The target was a bacterial pseudouridine synthase, an enzyme that converts uridine in RNA to pseudouridine. The site was an arginine-rich surface of helices and loops surrounding a small hydrophobic patch.

Target sequence: MHTQTPFDILFEDEHLVAIDKPSGILVHRTRISEDKRFVLQLLRDQLRQRLFPVHRLDRGTSGVLILGKTREAASLLSEQFRDKAVEKKYLAIIRGYVEEESTIDYPIANGPSKPAQEAVTHYTRLSQSEICYPVGRYATARYSLVEARPVTGRRHQIRRHFAHIRHPVIGDKKHGDCKHNKFLREEWGISRLLLHARVLAFEHPRREERVEITAPLDDTFRIALERLGLL

The starting design was an 89-residue minibinder: QDEDEEEDFLEELLNSFFDLQENGDLNLDELIKFFKKFGKDYLGFTDEEFEKYLKKYKKSDNNYLDFFYAFYEFLLKLESGEVSLDDLR

Structure prediction before any mutation:
């Protein structure tokens, strides 16, 4: 039998909990008879109480995920996400070189029949590298580490925005570059989406104080930074 | 690779709620329309059964976010067997 390793708790009080979500786990699913594990199910069992989701992370995205422990806290936290009052900072490894700082302002549709809606992501390039490995038809490969700061929270927004500017996030199976993904997987066994929700900052739902929560990088992300020369 | 293949009703509820919230169009009337459709499509609620639930909720002074999380909690209680649809009928 295999037991789930307990989630790392980054913050907890009587109103909310914050965890470091691992890459590759869905936040919620209700089908029973399945072997798949979900954050809400596992965290509920770990904490022995009902939890209320107030935002989402993609399955492949790691990092800070917060949940309400009461309906009242969840409502107040959800209000902040609605009002775009939550500060969000992600780390992403992307293909190629980008501007030192820029904004991707490009509408995103949440489904094939749905209208594109306003979506904005600011970013800052933290480092870049060129490594002497042939990928595709090029003799070398270029990568950047960015801090992405989304203003809006459309489905897959960071991934789709960087794909739109032709610098997709590495490890992204849906919006990414299969040649670079294959290269990292075969060369170093790196096969996760290289997107991490590093910082989440918001107002405490019941206290007049600002809360800032930071999640550390996992080993796979750190190895990717080292191997790609992006430290 | 099959990221979008299997969604259940609670995951679709949450994704739809987060999408509506992000659009800035979320208000109590739109949320009530959403829950009526969702309850009908996934739980077999009649409009009459939903109105009985809604009538109970209107006795509180909650905003629409409080209403959403009260309904979400109710769905979790149905899933666990803590309550049943017969309690509404």
């Amino acid at each position: 039998m295999h037991t789930q390793t307990p989630f790392d708790i980054l913050f907890e009080d009587e109103h909310l909990v914050a965890i470091d979500k691992p890459s590759g786990i869905l936040v919620h699913r209700t089908r029973i008879s399945e072997d798949k594990r979900f954050v809400l199910q596992l965290l509920r069992d770990q904490l022995r109480q009902r939890l209320f989701p107030v935002h989402r992370l993609d399955r492949g995205t790691s990092g800070v995920l917060i949940l309400g422990k009461t309906r009242e806290a969840a409502s107040l936290l959800s209000e902040q996400f609605r009002d775009k009052a939550v500060e969000k900072k992600y780390l992403a490894i992307i293909r190629g070189y980008v501007e030192e700082e820029s904004t991707i302002d490009y509408p995103i549709a949440n489904g094939p029949s749905k209208p594109a809606q306003e979506a904005v992501t600011h970013y800052t390039r933290l480092s870049q590298s060129e490594i002497c490995y042939p990928v595709g038809r090029y003799a070398t490969a270029r990568y950047s580490l960015v801090e992405a700061r989304p203003v809006t929270g459309r489905r897959h927004q960071i991934r789709r925005h960087f794909a739109h500017i032709r610098h997709p996030v590495i490890g992204d199976k849906k919006h990414g570059d299969c040649k670079h993904n294959k290269f990292l997987r075969e060369e170093w066994g790196i096969s996760r989406l290289l997107l991490h929700a590093r910082v989440l900052a918001f107002e405490h739902p019941r206290r007049e104080e600002r809360v800032e929560i930071t999640a550390p990088l996992d080993d796979t992300f750190r190895i990717a930074l080292e191997r790609l020369g992006l430290l | 690779q099959d990221e979008d293949e299997e969604e259940d009703f609670l995951e679709e509820l949450l994704n739809s709620f987060f999408d509506l919230q992000e659009n800035g169009d979320l208000n109590l009337d739109e949320l009530i329309k959403f829950f009526k459709k969702f309850g009908k499509d996934y739980l077999g609620f009649t409009d009459e059964e939903f109105e009985k639930y809604l009538k109970k909720y209107k006795k509180s002074d909650n905003n629409y976010l409080d209403f959403f999380y009260a309904f979400y909690e109710f769905l979790l209680k149905l899933e666990s067997g803590e309550v049943s649809l017969d309690d509404l009928r």

Every structure and outcome described here was computed rather than measured. The binder initially engaged the target mainly through helices 2 and 5, with its Phe18, Tyr69 and Tyr72 gathered around the target's Pro53. Each trial was made on the incumbent, the best design so far, and compared with it.

## Trial 1: Q21E and A70V

With Q21E and A70V, computed binding was essentially unchanged, and the incumbent stayed. In helix 2, the binder's Gln21 had hydrogen-bonded to the target's Ser78 and leaned on Arg82; glutamate only grazed them. In helix 5, valine reached the target's Arg71 better than alanine had. The binder shifted, gaining a salt bridge to the target's Arg31 and losing one to Arg155, so gains and losses may have cancelled.

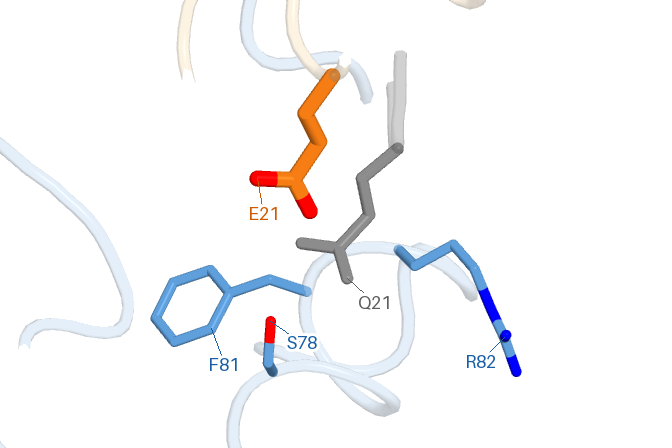
Q21E beside the target's Ser78, Phe81 and Arg82, with the old side chain gray, the new one orange and target residues blue. Each close-up shows one of several predicted models, with close polar atoms joined by dashes; the text goes by what most predictions agree on, which may be fewer bonds.

## Trial 2: Q21L and L65F

The Q21L and L65F variant scored far below the incumbent. No reliable binding arrangement emerged, leaving no new contacts to inspect. Leucine could not have made Gln21's hydrogen bond, and phenylalanine may have been too bulky where the binder's Leu65, in helix 5, had rested against the target's Ser75, Ser78 and Glu79.

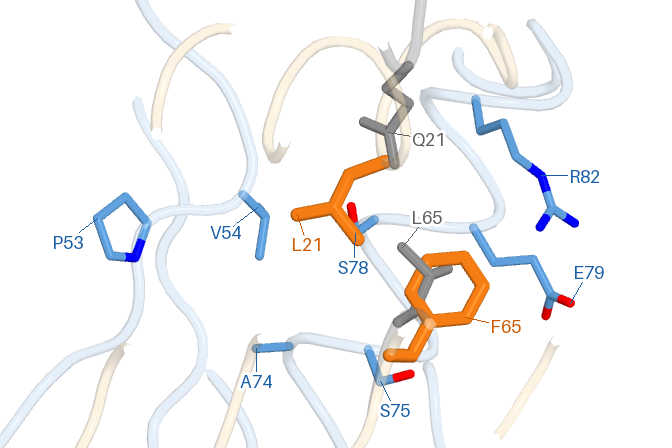
Q21L and L65F, laid onto the earlier pose, near the target's Ser75, Ser78, Glu79 and Arg82.

## Trial 3: Q21W and Y69V

Combining Q21W with Y69V was predicted to be severely damaging. The binder could not be placed with any certainty. Its Tyr69 had lain against the target's Phe52, Arg71, Ala74, Ser75 and Ser78 while hydrogen-bonding to the Pro53 backbone. Valine has neither that reach nor a hydroxyl, although the large tryptophan at 21 could equally have been responsible.

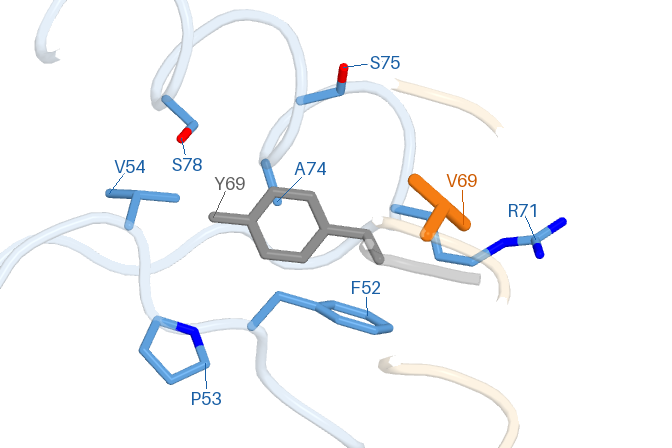
Y69V, laid onto the earlier pose, among the target's Phe52, Pro53, Arg71, Ala74 and Ser78.

## Trial 4: L65M and Y69F

L65M with Y69F ranked lower than the incumbent. Methionine kept leucine's contacts and added the target's Arg82. Phenylalanine preserved the ring packing but gave up the hydrogen bond to the target's Pro53 backbone. That missing bond was the likeliest cost, though the two replacements were not separated.

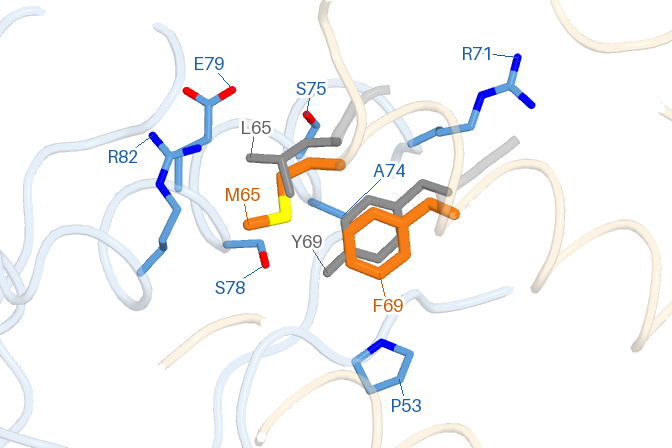
Y69F and L65M with the target's Pro53, Arg71, Ser75, Ser78 and Arg82.

## Trial 5: Q21Y and Y72W

Computed binding went down sharply with Q21Y and Y72W. The modelled complex was too uncertain to interpret. The binder's Tyr72, in helix 5, had covered the target's Phe52 and Pro53. Both replacements added bulk at the interface, so crowding at either position was plausible.

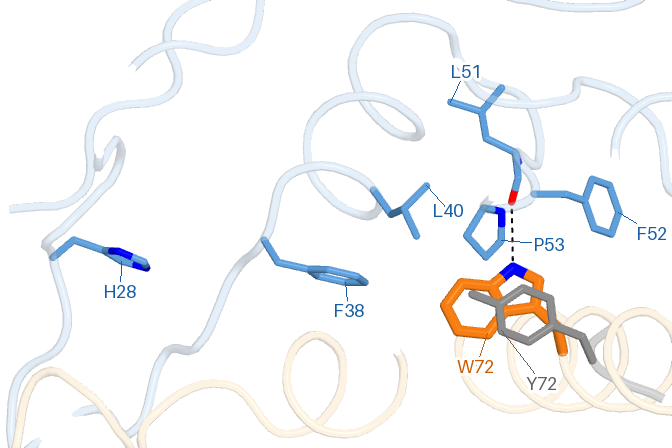
Y72W near the target's Leu40, Phe52 and Pro53.

## Trial 6: Q21F and Y72L

Q21F paired with Y72L underperformed badly in silico. Phe21 lay against the target's Ser78 and Arg82 without glutamine's hydrogen bond, while Leu72 kept Pro53 and traded Phe52 for Leu40. The binder moved, picking up the target's Phe38 and Arg59 but losing hydrogen bonds to Arg56 and Ser75. Suspicion fell on position 21, where every large hydrophobic residue so far had accompanied a steep drop.

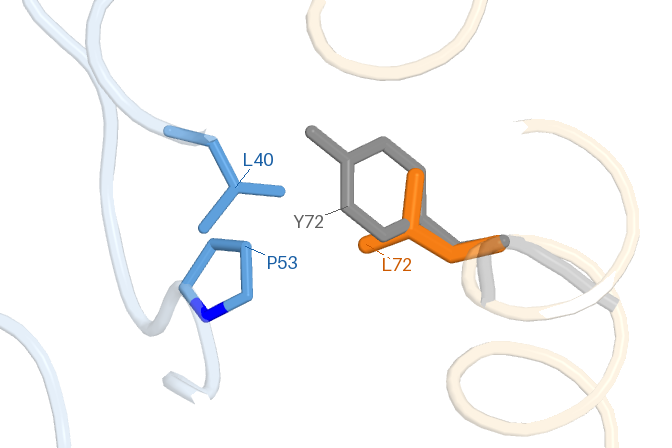
Y72L with the target's Leu40 and Pro53, the old binder laid onto the new pose.

## Trial 7: E3M and Y72H

The design carrying E3M and Y72H scored below the incumbent. Methionine in helix 1 forfeited Glu3's salt bridge to the target's Arg159 and only brushed Lys174. His72 made just glancing contact with the target's His28, Leu40 and Pro53, and the binder shifted. Either the lost charge pair or the more polar ring at the hydrophobic patch could explain the decline.

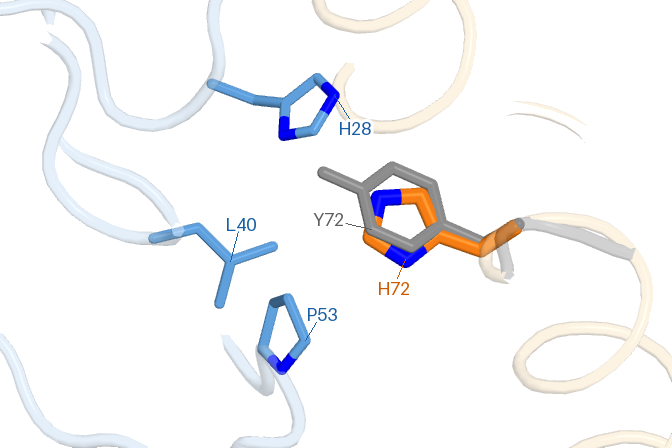
Y72H near the target's His28, Leu40 and Pro53, the old binder laid onto the new pose.

## Trial 8: F17K and E22Q

F17K and E22Q, both in helix 2, were together predicted to be damaging. Lys17 hydrogen-bonded to the target's Ser78, which phenylalanine had hardly reached. Glu22 had lain along the target's Thr152 to Arg154, bonding to the Gly153 backbone; glutamine bonded instead to Arg56, Asn110 and Arg154. The binder moved, and its Asp19 lost the salt bridge to the target's Arg155. Making the helix more positive probably suited this basic surface poorly.

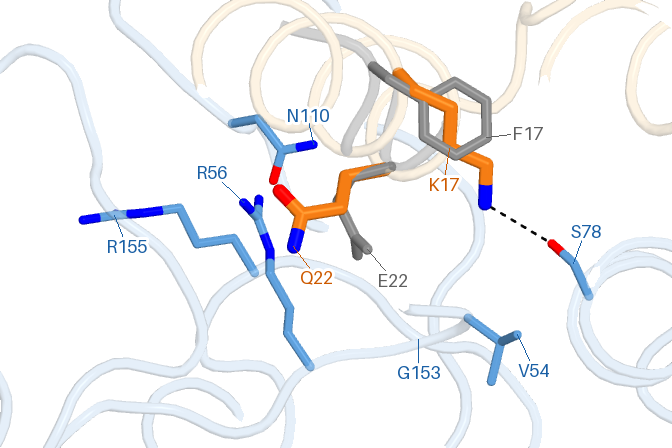
E22Q and F17K with the target's Arg56, Ser78, Asn110, Gly153 and Arg155, the old binder laid onto the new pose.

## Trial 9: E6L and L14N

With E6L and L14N, the design ranked much lower. Glu6 in helix 1 had only skimmed the target's Lys36, and leucine found no lasting partner. Leu14 in helix 2 had sat against the target's Pro53, which asparagine scarcely reached, and the binder shifted. A polar amide at the hydrophobic patch seemed the more probable cause.

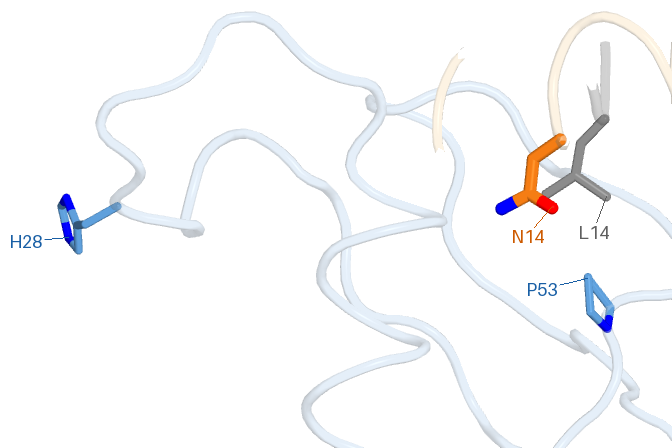
L14N near the target's His28 and Pro53.

## Trial 10: A70S and Y72I

A70S with Y72I outperformed the incumbent in silico, and both were carried forward. Position 70 stayed peripheral, now grazing the target's Arg50 instead of Arg71. Ile72 kept the target's Pro53 but released Phe52. The binder resettled, with its Leu10 meeting the target's Gln41 and its Glu11 reaching Phe38 and Arg59, while hydrogen bonds to Arg56 and Ser78 were lost. A compact hydrophobic residue may have allowed better seating. The similar Leu72 had fared badly, but in the company of Phe21.

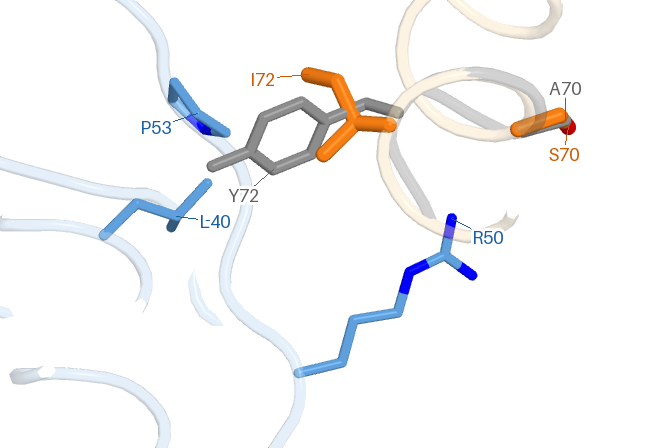
Y72I and A70S with the target's Leu40, Arg50 and Pro53, the old binder laid onto the new pose.

## Trial 11: Q1A and Y64M

Q1A and Y64M scored far below the new incumbent. The binder's first residue had no persistent target contact before or after. Its Tyr64, in helix 5, had by now only brushed the target's Arg82, and methionine lost even that. The binder's Gln21 also left Arg82, and its Asn15 left Arg155. These modest changes did not explain so large a fall.

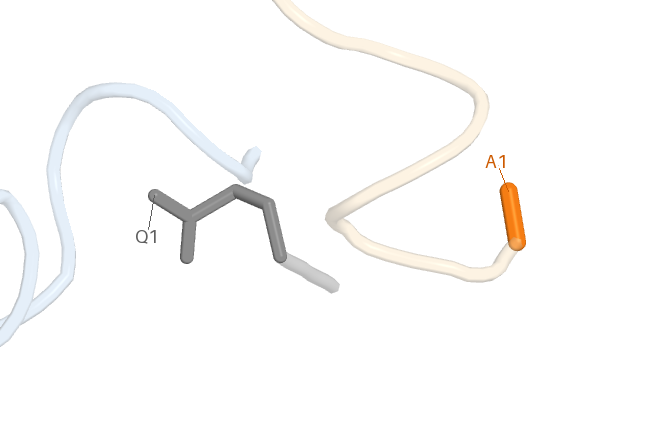
Q1A, the old binder laid onto the new pose, with no target residue close enough to draw.

## Trial 12: D25N and E79Q

Computed binding went up with D25N and E79Q, and this variant became the incumbent. The binder's loop position 25 had no stable target contact in either form. In helix 5, Gln79 kept the hydrogen bond that glutamate had made to the target's Gln41. The contacts offered no explanation, but the result showed that removing negative charge was not always costly.

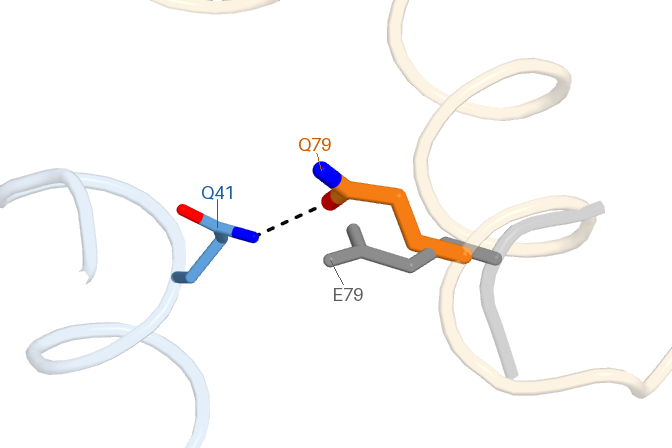
E79Q beside the target's Gln41.

## Trial 13: Y69F and I72T

The pairing of Y69F and I72T underperformed the incumbent in silico. Phe69 retained the target's Arg50, Phe52, Arg71 and Ala74 but lost both packing and hydrogen bonding to Pro53. Thr72, smaller and more polar than isoleucine, made only faint contact with the target's Leu40 and Pro53. Both replacements apparently loosened the hold on that proline, even though the binder's Phe68 now touched it.

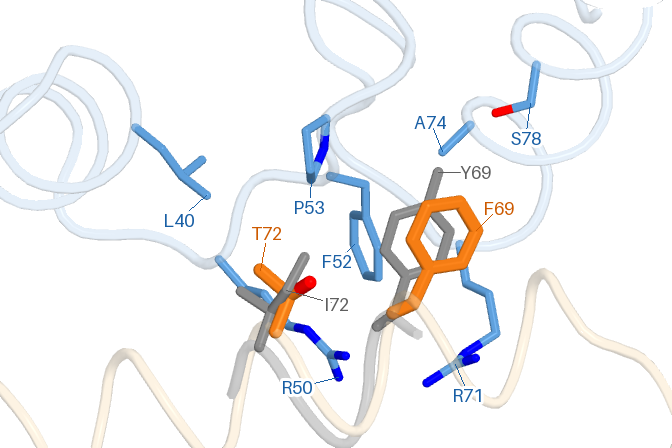
Y69F and I72T with the target's Leu40, Arg50, Phe52, Pro53 and Arg71.

## Trial 14: Q21F and K33D

Q21F with K33D was predicted to be highly damaging. No dependable complex was obtained. The binder's Gln21 had rested on the target's Arg82, whereas its Lys33, in helix 3, had no regular target contact. That pointed to the phenylalanine, although an effect of Asp33 on the binder's fold could not be excluded.

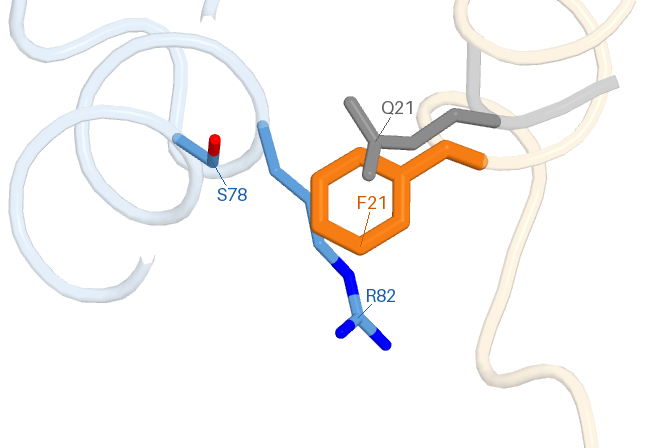
Q21F beside the target's Ser78 and Arg82.

## Trial 15: Q21F and Y69F

Q21F combined with Y69F ranked far lower than the incumbent. The binder's placement was again unresolved. The replacements removed the amide beside the target's Arg82 and the hydroxyl bonded to its Pro53 backbone. Earlier Y69F variants had declined less and stayed docked, suggesting that Phe21 added to the damage.

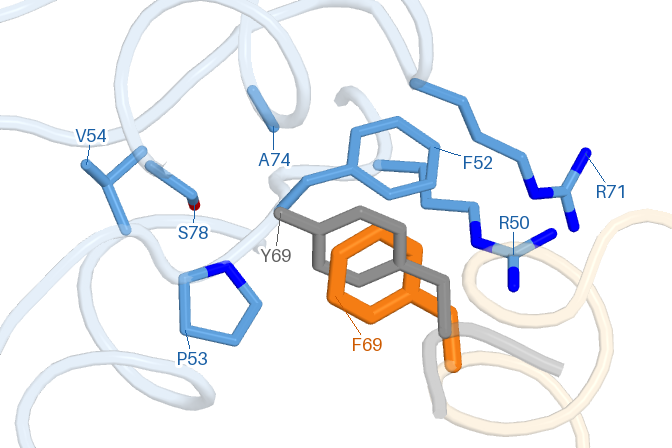
Y69F among the target's Arg50, Phe52, Pro53, Arg71 and Ala74.

## What the predictions favored

The best design came from trial 12 and carried D25N, A70S, Y72I and E79Q. It ranked far higher than the start, with a confidently predicted interface.

Final sequence: QDEDEEEDFLEELLNSFFDLQENGNLNLDELIKFFKKFGKDYLGFTDEEFEKYLKKYKKSDNNYLDFFYSFIEFLLKLQSGEVSLDDLR

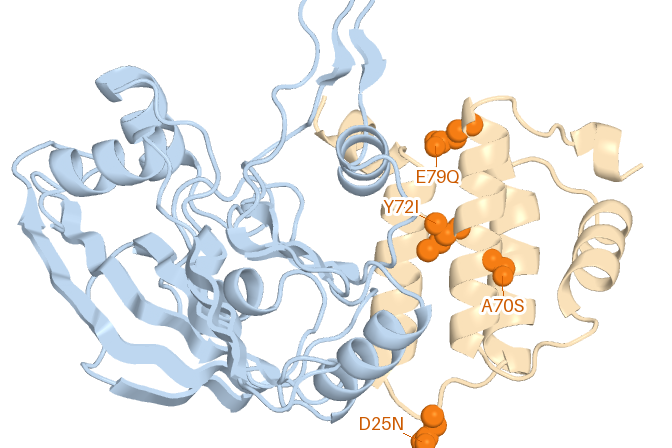
The final complex, with the target pale blue, the binder pale orange and side chains that differ from the start as orange spheres.

Because replacements always came in pairs, individual preferences remained inferences. The predictions favored hydrophobic cover for the target's Pro53, supplied by the binder's Leu14, Phe18 and Ile72, together with Tyr69, whose hydroxyl could bond to the proline's backbone. The binder's Leu10 and Leu65 extended the packing to the target's Phe38 and Arg71, respectively.

Around this core, the modelled interface matched binder acids to target arginines: Glu11 to Arg59, Glu12 to Arg155, Asp19 to Arg56 and Arg155, Asp66 to Arg71, and Glu73 to Arg44 and Arg50. The binder's Glu22 and Gln79 added hydrogen bonds to the target's Gly153 and Gln41.

The predictions favored keeping glutamine, or perhaps glutamate, at binder position 21, and avoiding leucine or aromatic residues there. They also argued against losing the Tyr69 hydroxyl, placing polar residues at 14 or 72, making helix 2 more positive and, less explicably, replacing Tyr64.